A nanobody against a minor tail protein

An arginine on one helix of the target, a minor tail protein, meets both a tyrosine and an aspartate of the starting nanobody. Beside it lie a lysine and a leucine, with a hydrophobic patch on a second helix and several loops nearby. Every structure here is a model, and every gain or loss is a computational estimate, with nothing measured.

Target sequence: MKFSGDYLYRARVVAYPEGSHHDVDYGGEIHTEPVPGWRPPGWRPEGNYIDIMNTDEFVWPVTNQVYASRTTAKKRADLLESFGATAVVERSSRIEWPEEAAS

Starting nanobody: QVQLVESGGGLVQPGRSLRLSCAASGYLIMFDDVAWYRQAPGKQRELVASITDDGSTNYADSVKGRFTISRDNGKNTVYLQMNSLKPEDTAVYYCNVNDDEYWGQGTQVTVSS

Folding the sequences together gives this model.
């Protein structure tokens, strides 16, 4: 798929809720990971969540997607914030395709 | 991780109908925009239809009035109802969430007499 716009967008989490993540040491390499069993206040698996996700644990919305639309990135940021994160929308540098650069 | 499975394709005669399904596992699609794309041999993948998280729809001109995109968040599934199929609708159809770079295997739709 080819993006038609000049820019790409993403949601970036600036901060997760206190207590939601912890540092784990992998042979001297520290990784920040979700705390097992943590969930947003009042959250519970409802409807068919467990069937869809194969877990009763809260799973954070993904943050590694890149979007063609700022509006889509903002929806992702708002979703992350609805679970207690602080998130921002970031824009890439200008995209240049070879055909456009040639002209 | 995210698993998207397209199904419902097949070989049909012109004028007939098919319903495609895009089911997700390990990922809730209720919060995201979902789109159907198609790719015929030797051609670029093109947008066919899209549906937002709140239910707004958009269609390529070539399919307006014939195709309907819908979602069932209780089944974590998005559908493409394809009526009045034409030979030019022959393609592999793919679903995609939020224009992500991840693509499934797709489902083949062949419209031929």
């Amino acid at each position: 798929m080819k993006f038609s716009g000049d820019y790409l967008y993403r949601a970036r989490v600036v901060a997760y809720p206190e207590g939601s993540h912890h540092d784990v040491d992998y042979g001297g390499e520290i990784h920040t990971e979700p705390v097992p069993g943590w969930r947003p206040p009042g959250w519970r698996p409802e409807g068919n969540y467990i069937d869809i996700m194969n877990t009763d644990e809260f799973v954070w919305p993904v943050t590694n997607q890149v979007y063609a639309s700022r509006t889509t990135a903002k929806k992702r940021a708002d979703l992350l914030e609805s679970f207690g994160a602080t998130a921002v929308v970031e824009r890439s540098s200008r995209i240049e395709w070879p055909e456009e650069a040639a002209s | 991780q995210v698993q998207l499975v397209e199904s419902g394709g097949g070989l049909v005669q012109p004028g007939r109908s098919l319903r495609l399904s895009c089911a997700a596992s390990g990922y809730l699609i209720m919060f995201d925009d979902v789109a159907w794309y198609r790719q015929a041999p030797g051609k670029q993948r093109e947008l066919v239809a899209s549906i937002t998280d709140d239910g707004s729809t958009n269609y390529a001109d070539s399919v307006k009035g014939r195709f309907t995109i819908s979602r069932d968040n209780g089944k974590n599934t998005v559908y493409l109802q394809m009526n009045s199929l034409k030979p030019e609708d022959t393609a592999v159809y793919y679903c995609n969430v939020n224009d992500d770079e991840y693509w499934g295997q797709g489902t083949q739709v062949t419209v031929s007499s």

Residues are numbered straight along each chain, without an antibody scheme. All swaps are in the binder, and each mutant is compared with the parent sequence, meaning the best design so far.

Would you expect Y27R+D53P to help this binder engage the target? Binder Tyr27, in CDR1, hydrogen-bonds to target Arg76, while Asp53, in CDR2, packs against target Lys75 and forms a salt bridge with it. No, the pair is predicted to hinder engagement. The mutant has no reliable docked position. An arginine facing Arg76 and the loss of an acid at Lys75 could each be responsible.

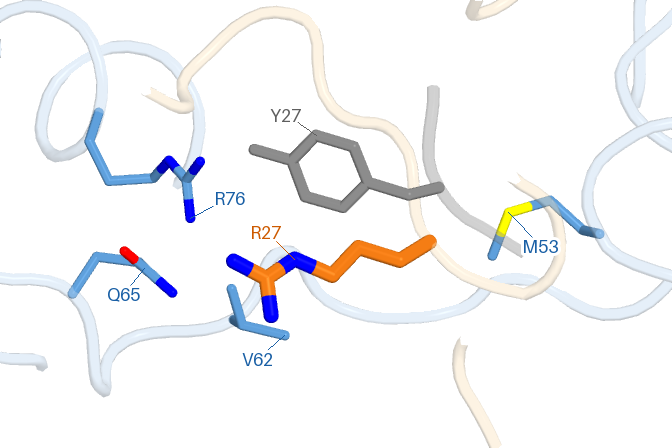
Y27R near target Met53, Val62, Gln65 and Arg76, with the old side chain gray, the new one orange and the target's residues blue. In every panel, a dashed line is a polar contact in that particular model; the text counts only contacts that most of the models share.

Should D53I+D100A go into the affinity-maturation round? Binder Asp53 pairs with target Lys75, and Asp100, in CDR3, only grazes target Gln65. No, it seems to undermine predicted binding. The model cannot place this mutant with confidence. Isoleucine cannot form the salt bridge, a plausible cause, although the two swaps are not separated.

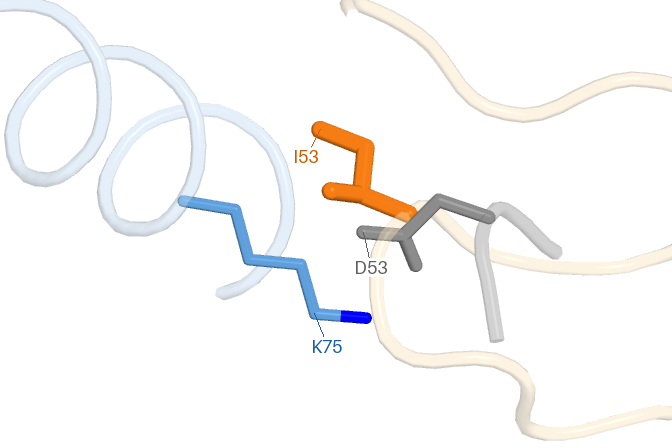
D53I beside target Lys75.

Is the Y27K+L28N mutant predicted to bind more strongly? Binder Tyr27 bonds to target Arg76, and its neighbor Leu28 rests on the target's Tyr49, Ile52 and Met53. No, the estimate points to weaker binding. No dependable pose emerges. Lysine brings like charge toward Arg76 and asparagine brings a polar amide to a greasy patch, so either may contribute.

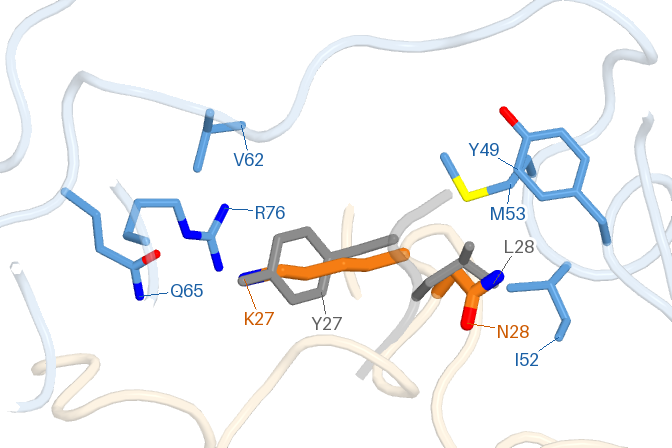
Y27K+L28N with target Tyr49, Ile52, Met53, Val62, Gln65 and Arg76.

If the parent sequence acquired D32Q, which way would binding move? Binder Asp32, in CDR1, forms a salt bridge with target Arg76. Downward, the model predicts. This swap alone leaves the pose uncertain. Glutamine can still hydrogen-bond but is neutral and longer, which suggests that Arg76 needs the charge or fit of aspartate.

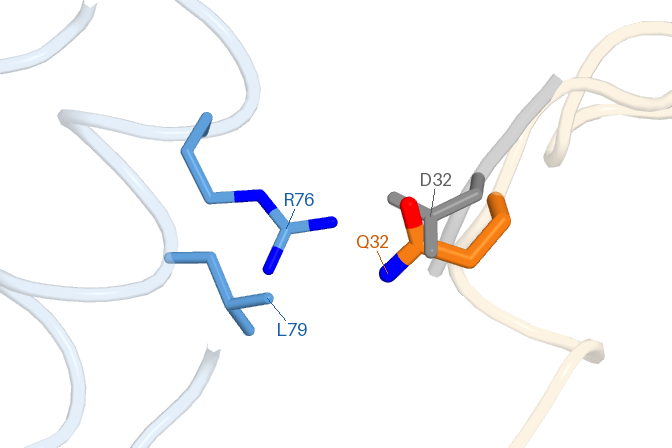
D32Q, laid onto the parent's pose, with target Arg76 and Leu79.

Would you expect G26Q+N98D to improve engagement? Binder Gly26, in CDR1, makes a backbone hydrogen bond with the backbone of target Ile52, and Asn98, in CDR3, lies against target Tyr67 and Thr72. No, engagement is expected to suffer. The mutant finds no convincing placement, so there are no contacts to explain why. A charge at position 98 may be costly to bury.

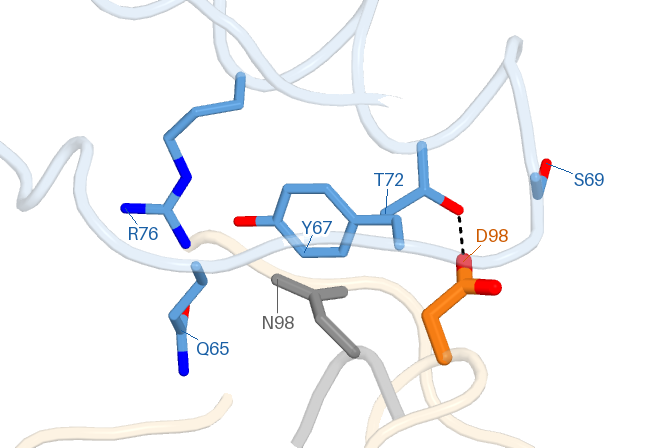
N98D among target Gln65, Tyr67, Ser69, Thr72 and Arg76.

Does F31Y belong in the affinity-maturation round? Binder Phe31, in CDR1, leans on target Leu79. Yes, it is predicted to boost binding, and the mutant becomes the parent sequence. Tyr31 keeps the Leu79 contact, while binder Asp99 leaves target Met1. The contacts do not explain the gain, though the added hydroxyl may suit a partly exposed ring.

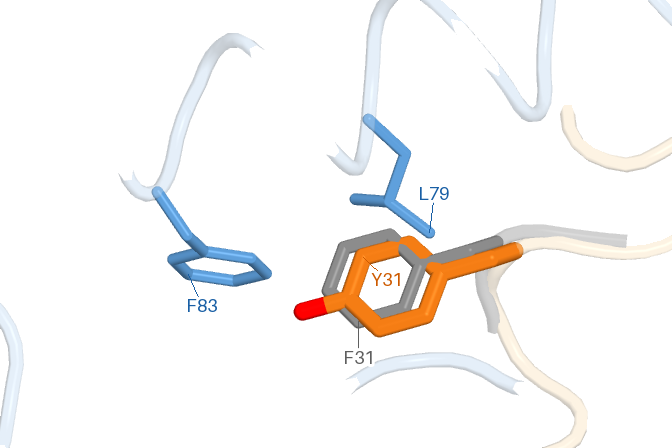
F31Y next to target Leu79 and Phe83.

Is the D99N mutant predicted to bind more tightly? Binder Asp99, in CDR3, now has no lasting contact with the target. No, modelled binding is weaker. Asn99 reaches target Met1, but binder Asp33 loses its salt bridge to target Lys75, and binder Asn98 leaves target Thr72. Removing the charge may shift how the loops sit, so a residue without a steady partner can still matter.

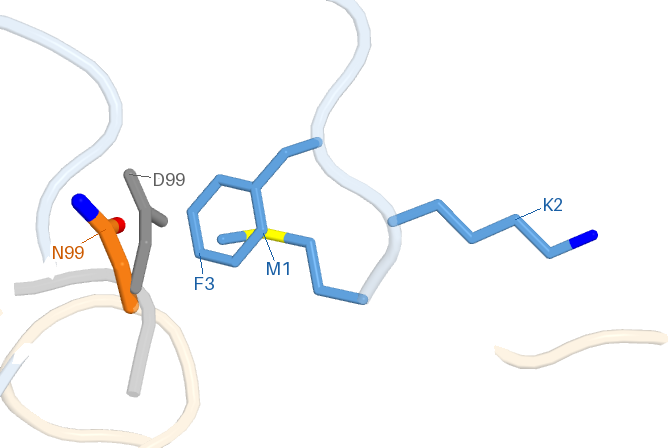
D99N near target Met1, Lys2 and Phe3.

Suppose the parent sequence takes on L28V+D99R: where does binding go? Binder Leu28 covers target Tyr49, Ile52 and Met53, while Asp99 has no steady partner. Far downward, by prediction. The model settles on no trustworthy pose. Valine may be too short for the patch, and arginine reverses a charge whose mere removal was unfavorable.

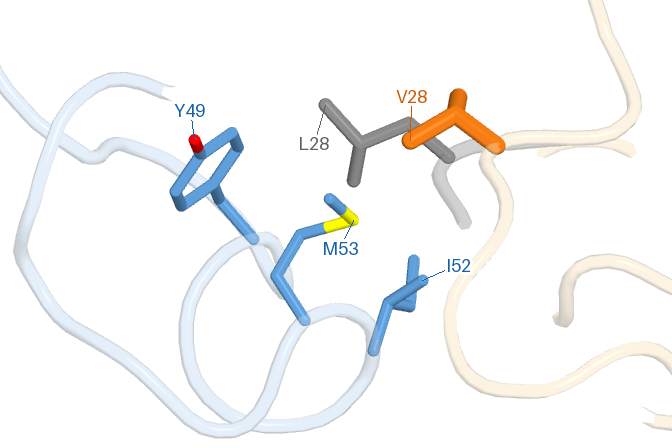
L28V against target Tyr49, Ile52 and Met53.

Would you expect G26F+D100A to help the binder engage? Binder Gly26 holds target Ile52 through the backbone, and Asp100 just brushes target Gln65. Yes, it should help according to the model, and both swaps join the parent sequence. Phe26 retains the backbone bond and adds packing on target Asn54, while Ala100 settles against Gln65. The ring probably covers surface that glycine leaves open, but either swap could supply the gain.

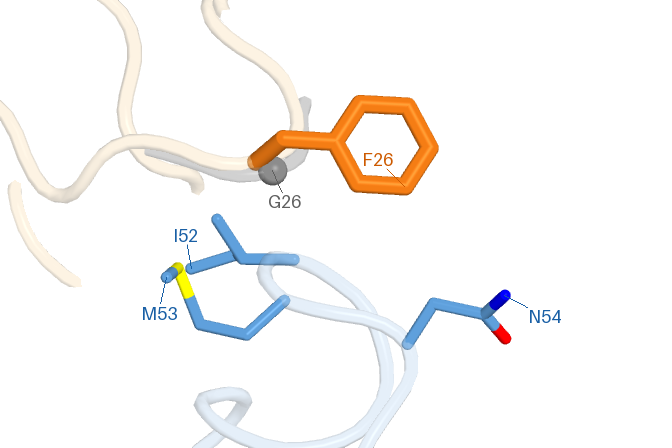
G26F alongside target Ile52, Met53 and Asn54.

Should D53S+E101I enter the affinity-maturation round? Binder Asp53 makes its salt bridge with target Lys75, and Glu101, in CDR3, lies against target Phe3. No, computed binding declines. Ile101 touches both Phe3 and Leu8 of the target, but Ser53 has no lasting partner and binder Ala100 leaves Gln65. The lost salt bridge may outweigh the extra hydrophobic contact.

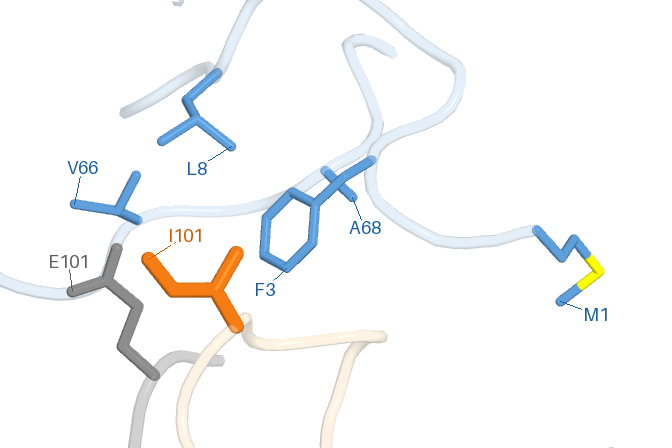
E101I with target Met1, Phe3, Leu8, Val66 and Ala68.

Is Y31E+D33R predicted to give a stronger binder? Binder Tyr31 sits on target Leu79, and Asp33, also in CDR1, pairs with target Lys75. No, predicted binding is much weaker. No credible pose remains. Both swaps look mismatched, since one sets an acid against a leucine and the other turns attraction to Lys75 into likely repulsion.

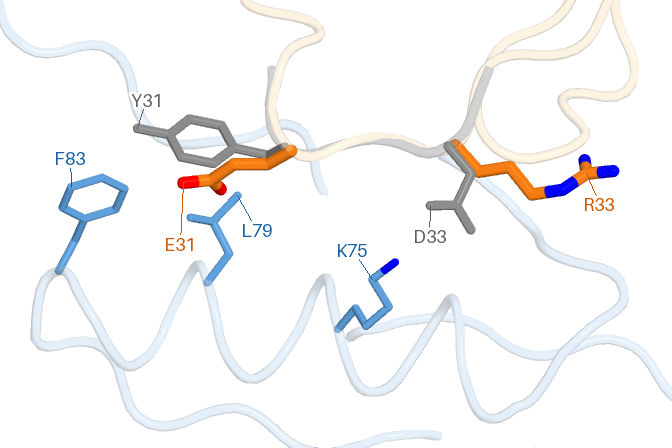
Y31E+D33R, laid onto the parent's pose, with target Lys75, Leu79 and Phe83.

Which direction would binding move with Y27W+D33W? Binder Tyr27 packs against target Val62 and hydrogen-bonds to target Arg76, while Asp33 balances the charge of target Lys75. Steeply downward, the estimate says. The mutant cannot be docked with confidence. The tryptophans remove a hydroxyl and a carboxylate that served these basic residues, and their bulk may also crowd the interface.

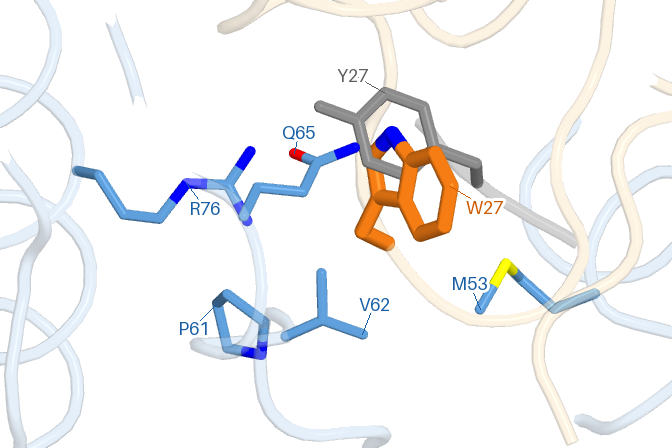
Y27W amid target Met53, Pro61, Val62, Gln65 and Arg76.

Would you expect F26G+D53S to aid engagement? Binder Phe26 bonds to the backbone of target Ile52 and covers target Asn54, and Asp53 pairs with target Lys75. No, the model expects poorer engagement. Gly26 keeps only the backbone bond, Ser53 loses the salt bridge, and binder Ala100 slips off Gln65. Every mutant lacking Asp53 has fared worse, which hints that the acid matters, though each carries a second swap.

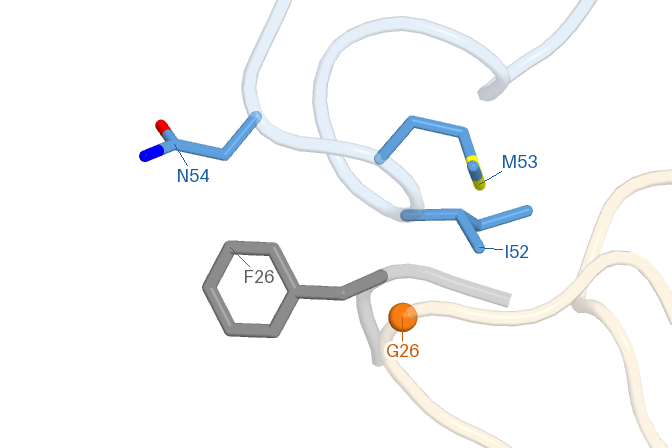
F26G by target Ile52, Met53 and Asn54.

Is N98I+E101F one for the affinity-maturation round? Binder Asn98 rests on target Tyr67 and Thr72, and Glu101 on target Phe3. Yes, predicted binding rises, and this mutant becomes the parent sequence. Ile98 hydrogen-bonds to Thr72 through its backbone, and Phe101 packs on target Leu8 and Val66, with a backbone-to-backbone bond to Val66. Binder Tyr27 gains a hydrogen bond to Gln65 and packing on Arg76, and framework Val2 meets target Val62, although Ala100 leaves Gln65. Together the two hydrophobic residues appear to reseat CDR3 and tighten the neighboring contacts.

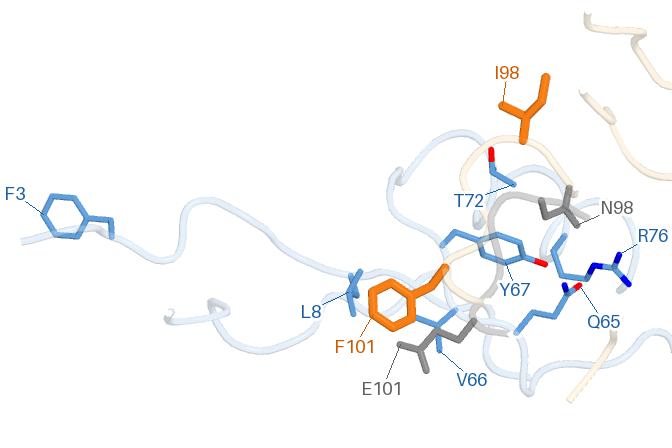
N98I+E101F with target Phe3, Leu8, Gln65, Val66, Tyr67, Thr72 and Arg76.

Is the L28I mutant predicted to bind more strongly? Binder Leu28 still occupies the patch formed by target Tyr49, Ile52 and Met53. No, it is predicted to bind far more weakly. Ile28 touches the same residues, yet binder Tyr27 stops packing on Arg76 and binder Asp99 loses a hydrogen bond to target Thr72. Isoleucine branches closer to the backbone, which may nudge CDR1 and tilt the binder.

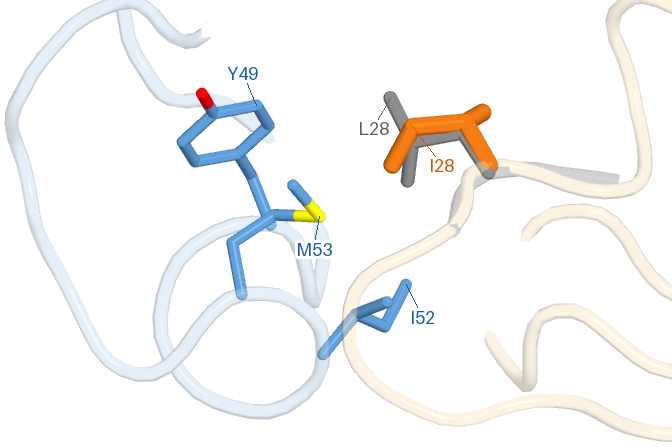
L28I facing target Tyr49, Ile52 and Met53.

If the parent sequence picked up V97Y, what would happen to binding? Binder Val97, in CDR3, lightly brushes target Gln65, Tyr67 and Thr72. It would fall sharply, in the model. Tyr97 packs on Gln65 and binder Tyr31 reaches target Pro61, but Tyr27 loses its Gln65 bond and Arg76 packing, and Ile98 loses its bond to Thr72. The ring probably needs more room than is available and displaces its neighbors.

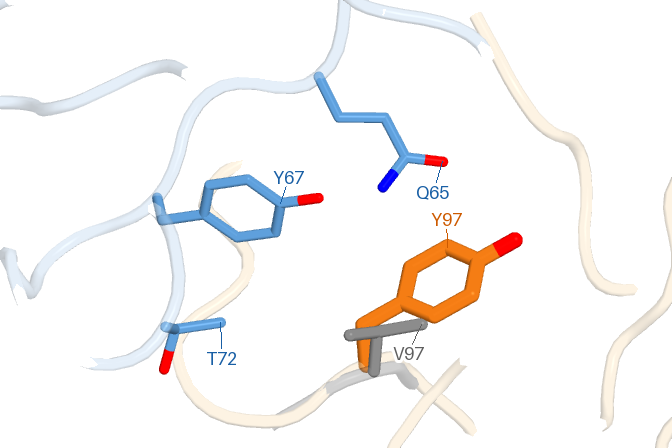
V97Y near target Gln65, Tyr67 and Thr72.

Would you expect F26G+L28P to help? Binder Phe26 bonds to target Ile52 and now packs on target Met53 and Asn54, while Leu28 spans Tyr49, Ile52 and Met53. No, it is predicted to hinder engagement severely. Pro28 holds only Met53, which Gly26 hardly reaches, and binder Tyr27 loses its hydrogen bonds and its Arg76 packing. New contacts from binder Tyr31 to target Phe83 and binder Asp99 to target Thr72 do not compensate. Less side-chain bulk and a constrained backbone probably unseat CDR1.

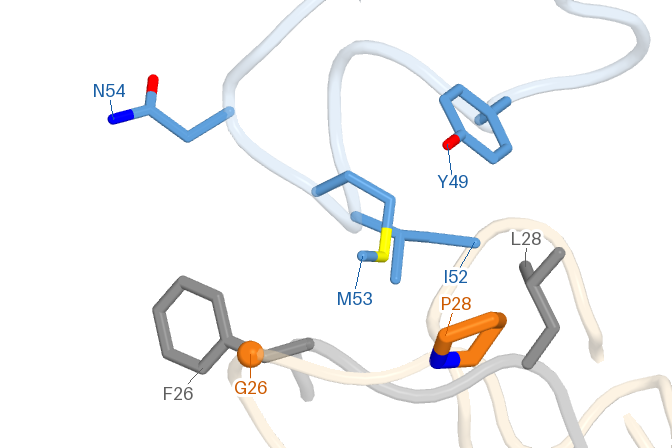
F26G+L28P with target Tyr49, Ile52, Met53 and Asn54.

Should Y31R go into the affinity-maturation round? Binder Tyr31 lies against target Leu79. No, it greatly undermines computed binding. Arg31 keeps Leu79 and adds target Phe83, so the contacts alone do not explain the drop. A charge may sit poorly on this hydrophobic surface, particularly a positive one near the target's Lys75 and Arg76.

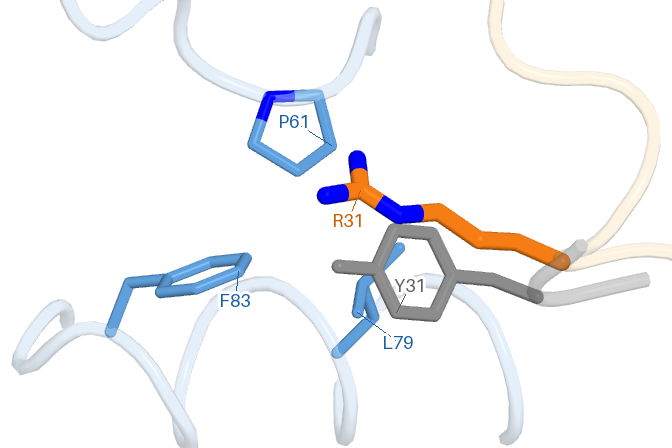
Y31R beside target Pro61, Leu79 and Phe83.

Is the F26G+I98G mutant predicted to hold the target more tightly? Binder Phe26 bonds to target Ile52 and covers Met53 and Asn54, and the Ile98 backbone bonds to target Thr72. No, modelled binding is far weaker. Gly26 retains just its backbone bond, and Gly98 scarcely meets target Tyr67 and Thr72. Binder Phe101 gains Gln65, but Val2 leaves Val62, Tyr27 stops packing on Arg76, and Asp99 loses a backbone bond to target Ala68. The glycines likely remove packing and loosen both loops.

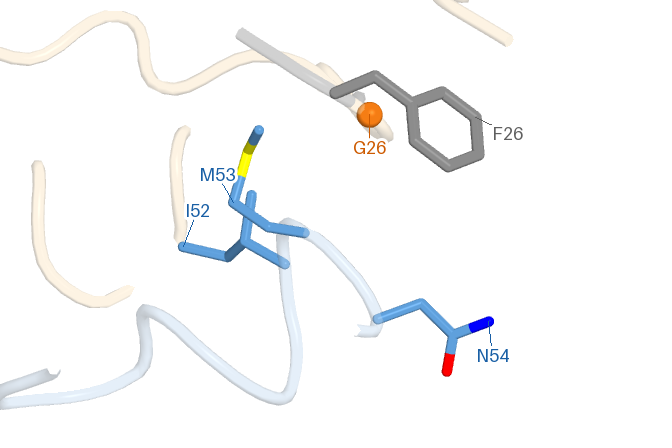
F26G close to target Ile52, Met53 and Asn54.

The best design overall carries G26F+F31Y+N98I+D100A+E101F. It is predicted to bind far better than the starting nanobody, although confidence in its modelled interface is only moderate.

Final nanobody: QVQLVESGGGLVQPGRSLRLSCAASFYLIMYDDVAWYRQAPGKQRELVASITDDGSTNYADSVKGRFTISRDNGKNTVYLQMNSLKPEDTAVYYCNVIDAFYWGQGTQVTVSS

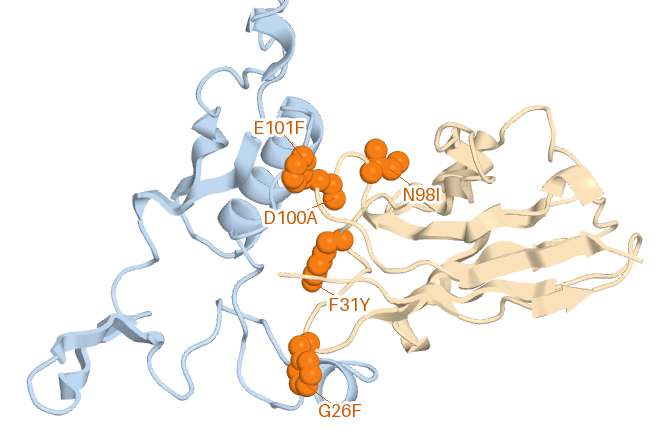
The whole final complex, with the target pale blue, the binder pale orange and the side chains that differ from the start as orange spheres.

The predictions favor a binder that meets the target's basic helix with acids: Asp32 for Arg76, and Asp33 and Asp53 for Lys75. Asp32 has the cleanest evidence, having been swapped alone. Binder Tyr27 adds packing and a hydrogen bond at Arg76. On the hydrophobic surfaces, they favor leucine at binder position 28 for target Tyr49, Ile52 and Met53, and an uncharged ring at 31, preferably tyrosine, for target Leu79.

They also favor Phe26 over target Met53 and Asn54, Ile98 beside target Thr72, and Phe101 against target Leu8 and Val66, though each arrived with a companion swap, as did Ala100. Binder Asp99, which bonds to target Ala68, Ser69 and Thr72 in the final model, appears worth keeping. The changes the predictions discourage are positive charges near Lys75 and Arg76, loss of the acids facing them, a charge at binder position 31, a bulky ring at 97, and even a subtle reshaping of Leu28.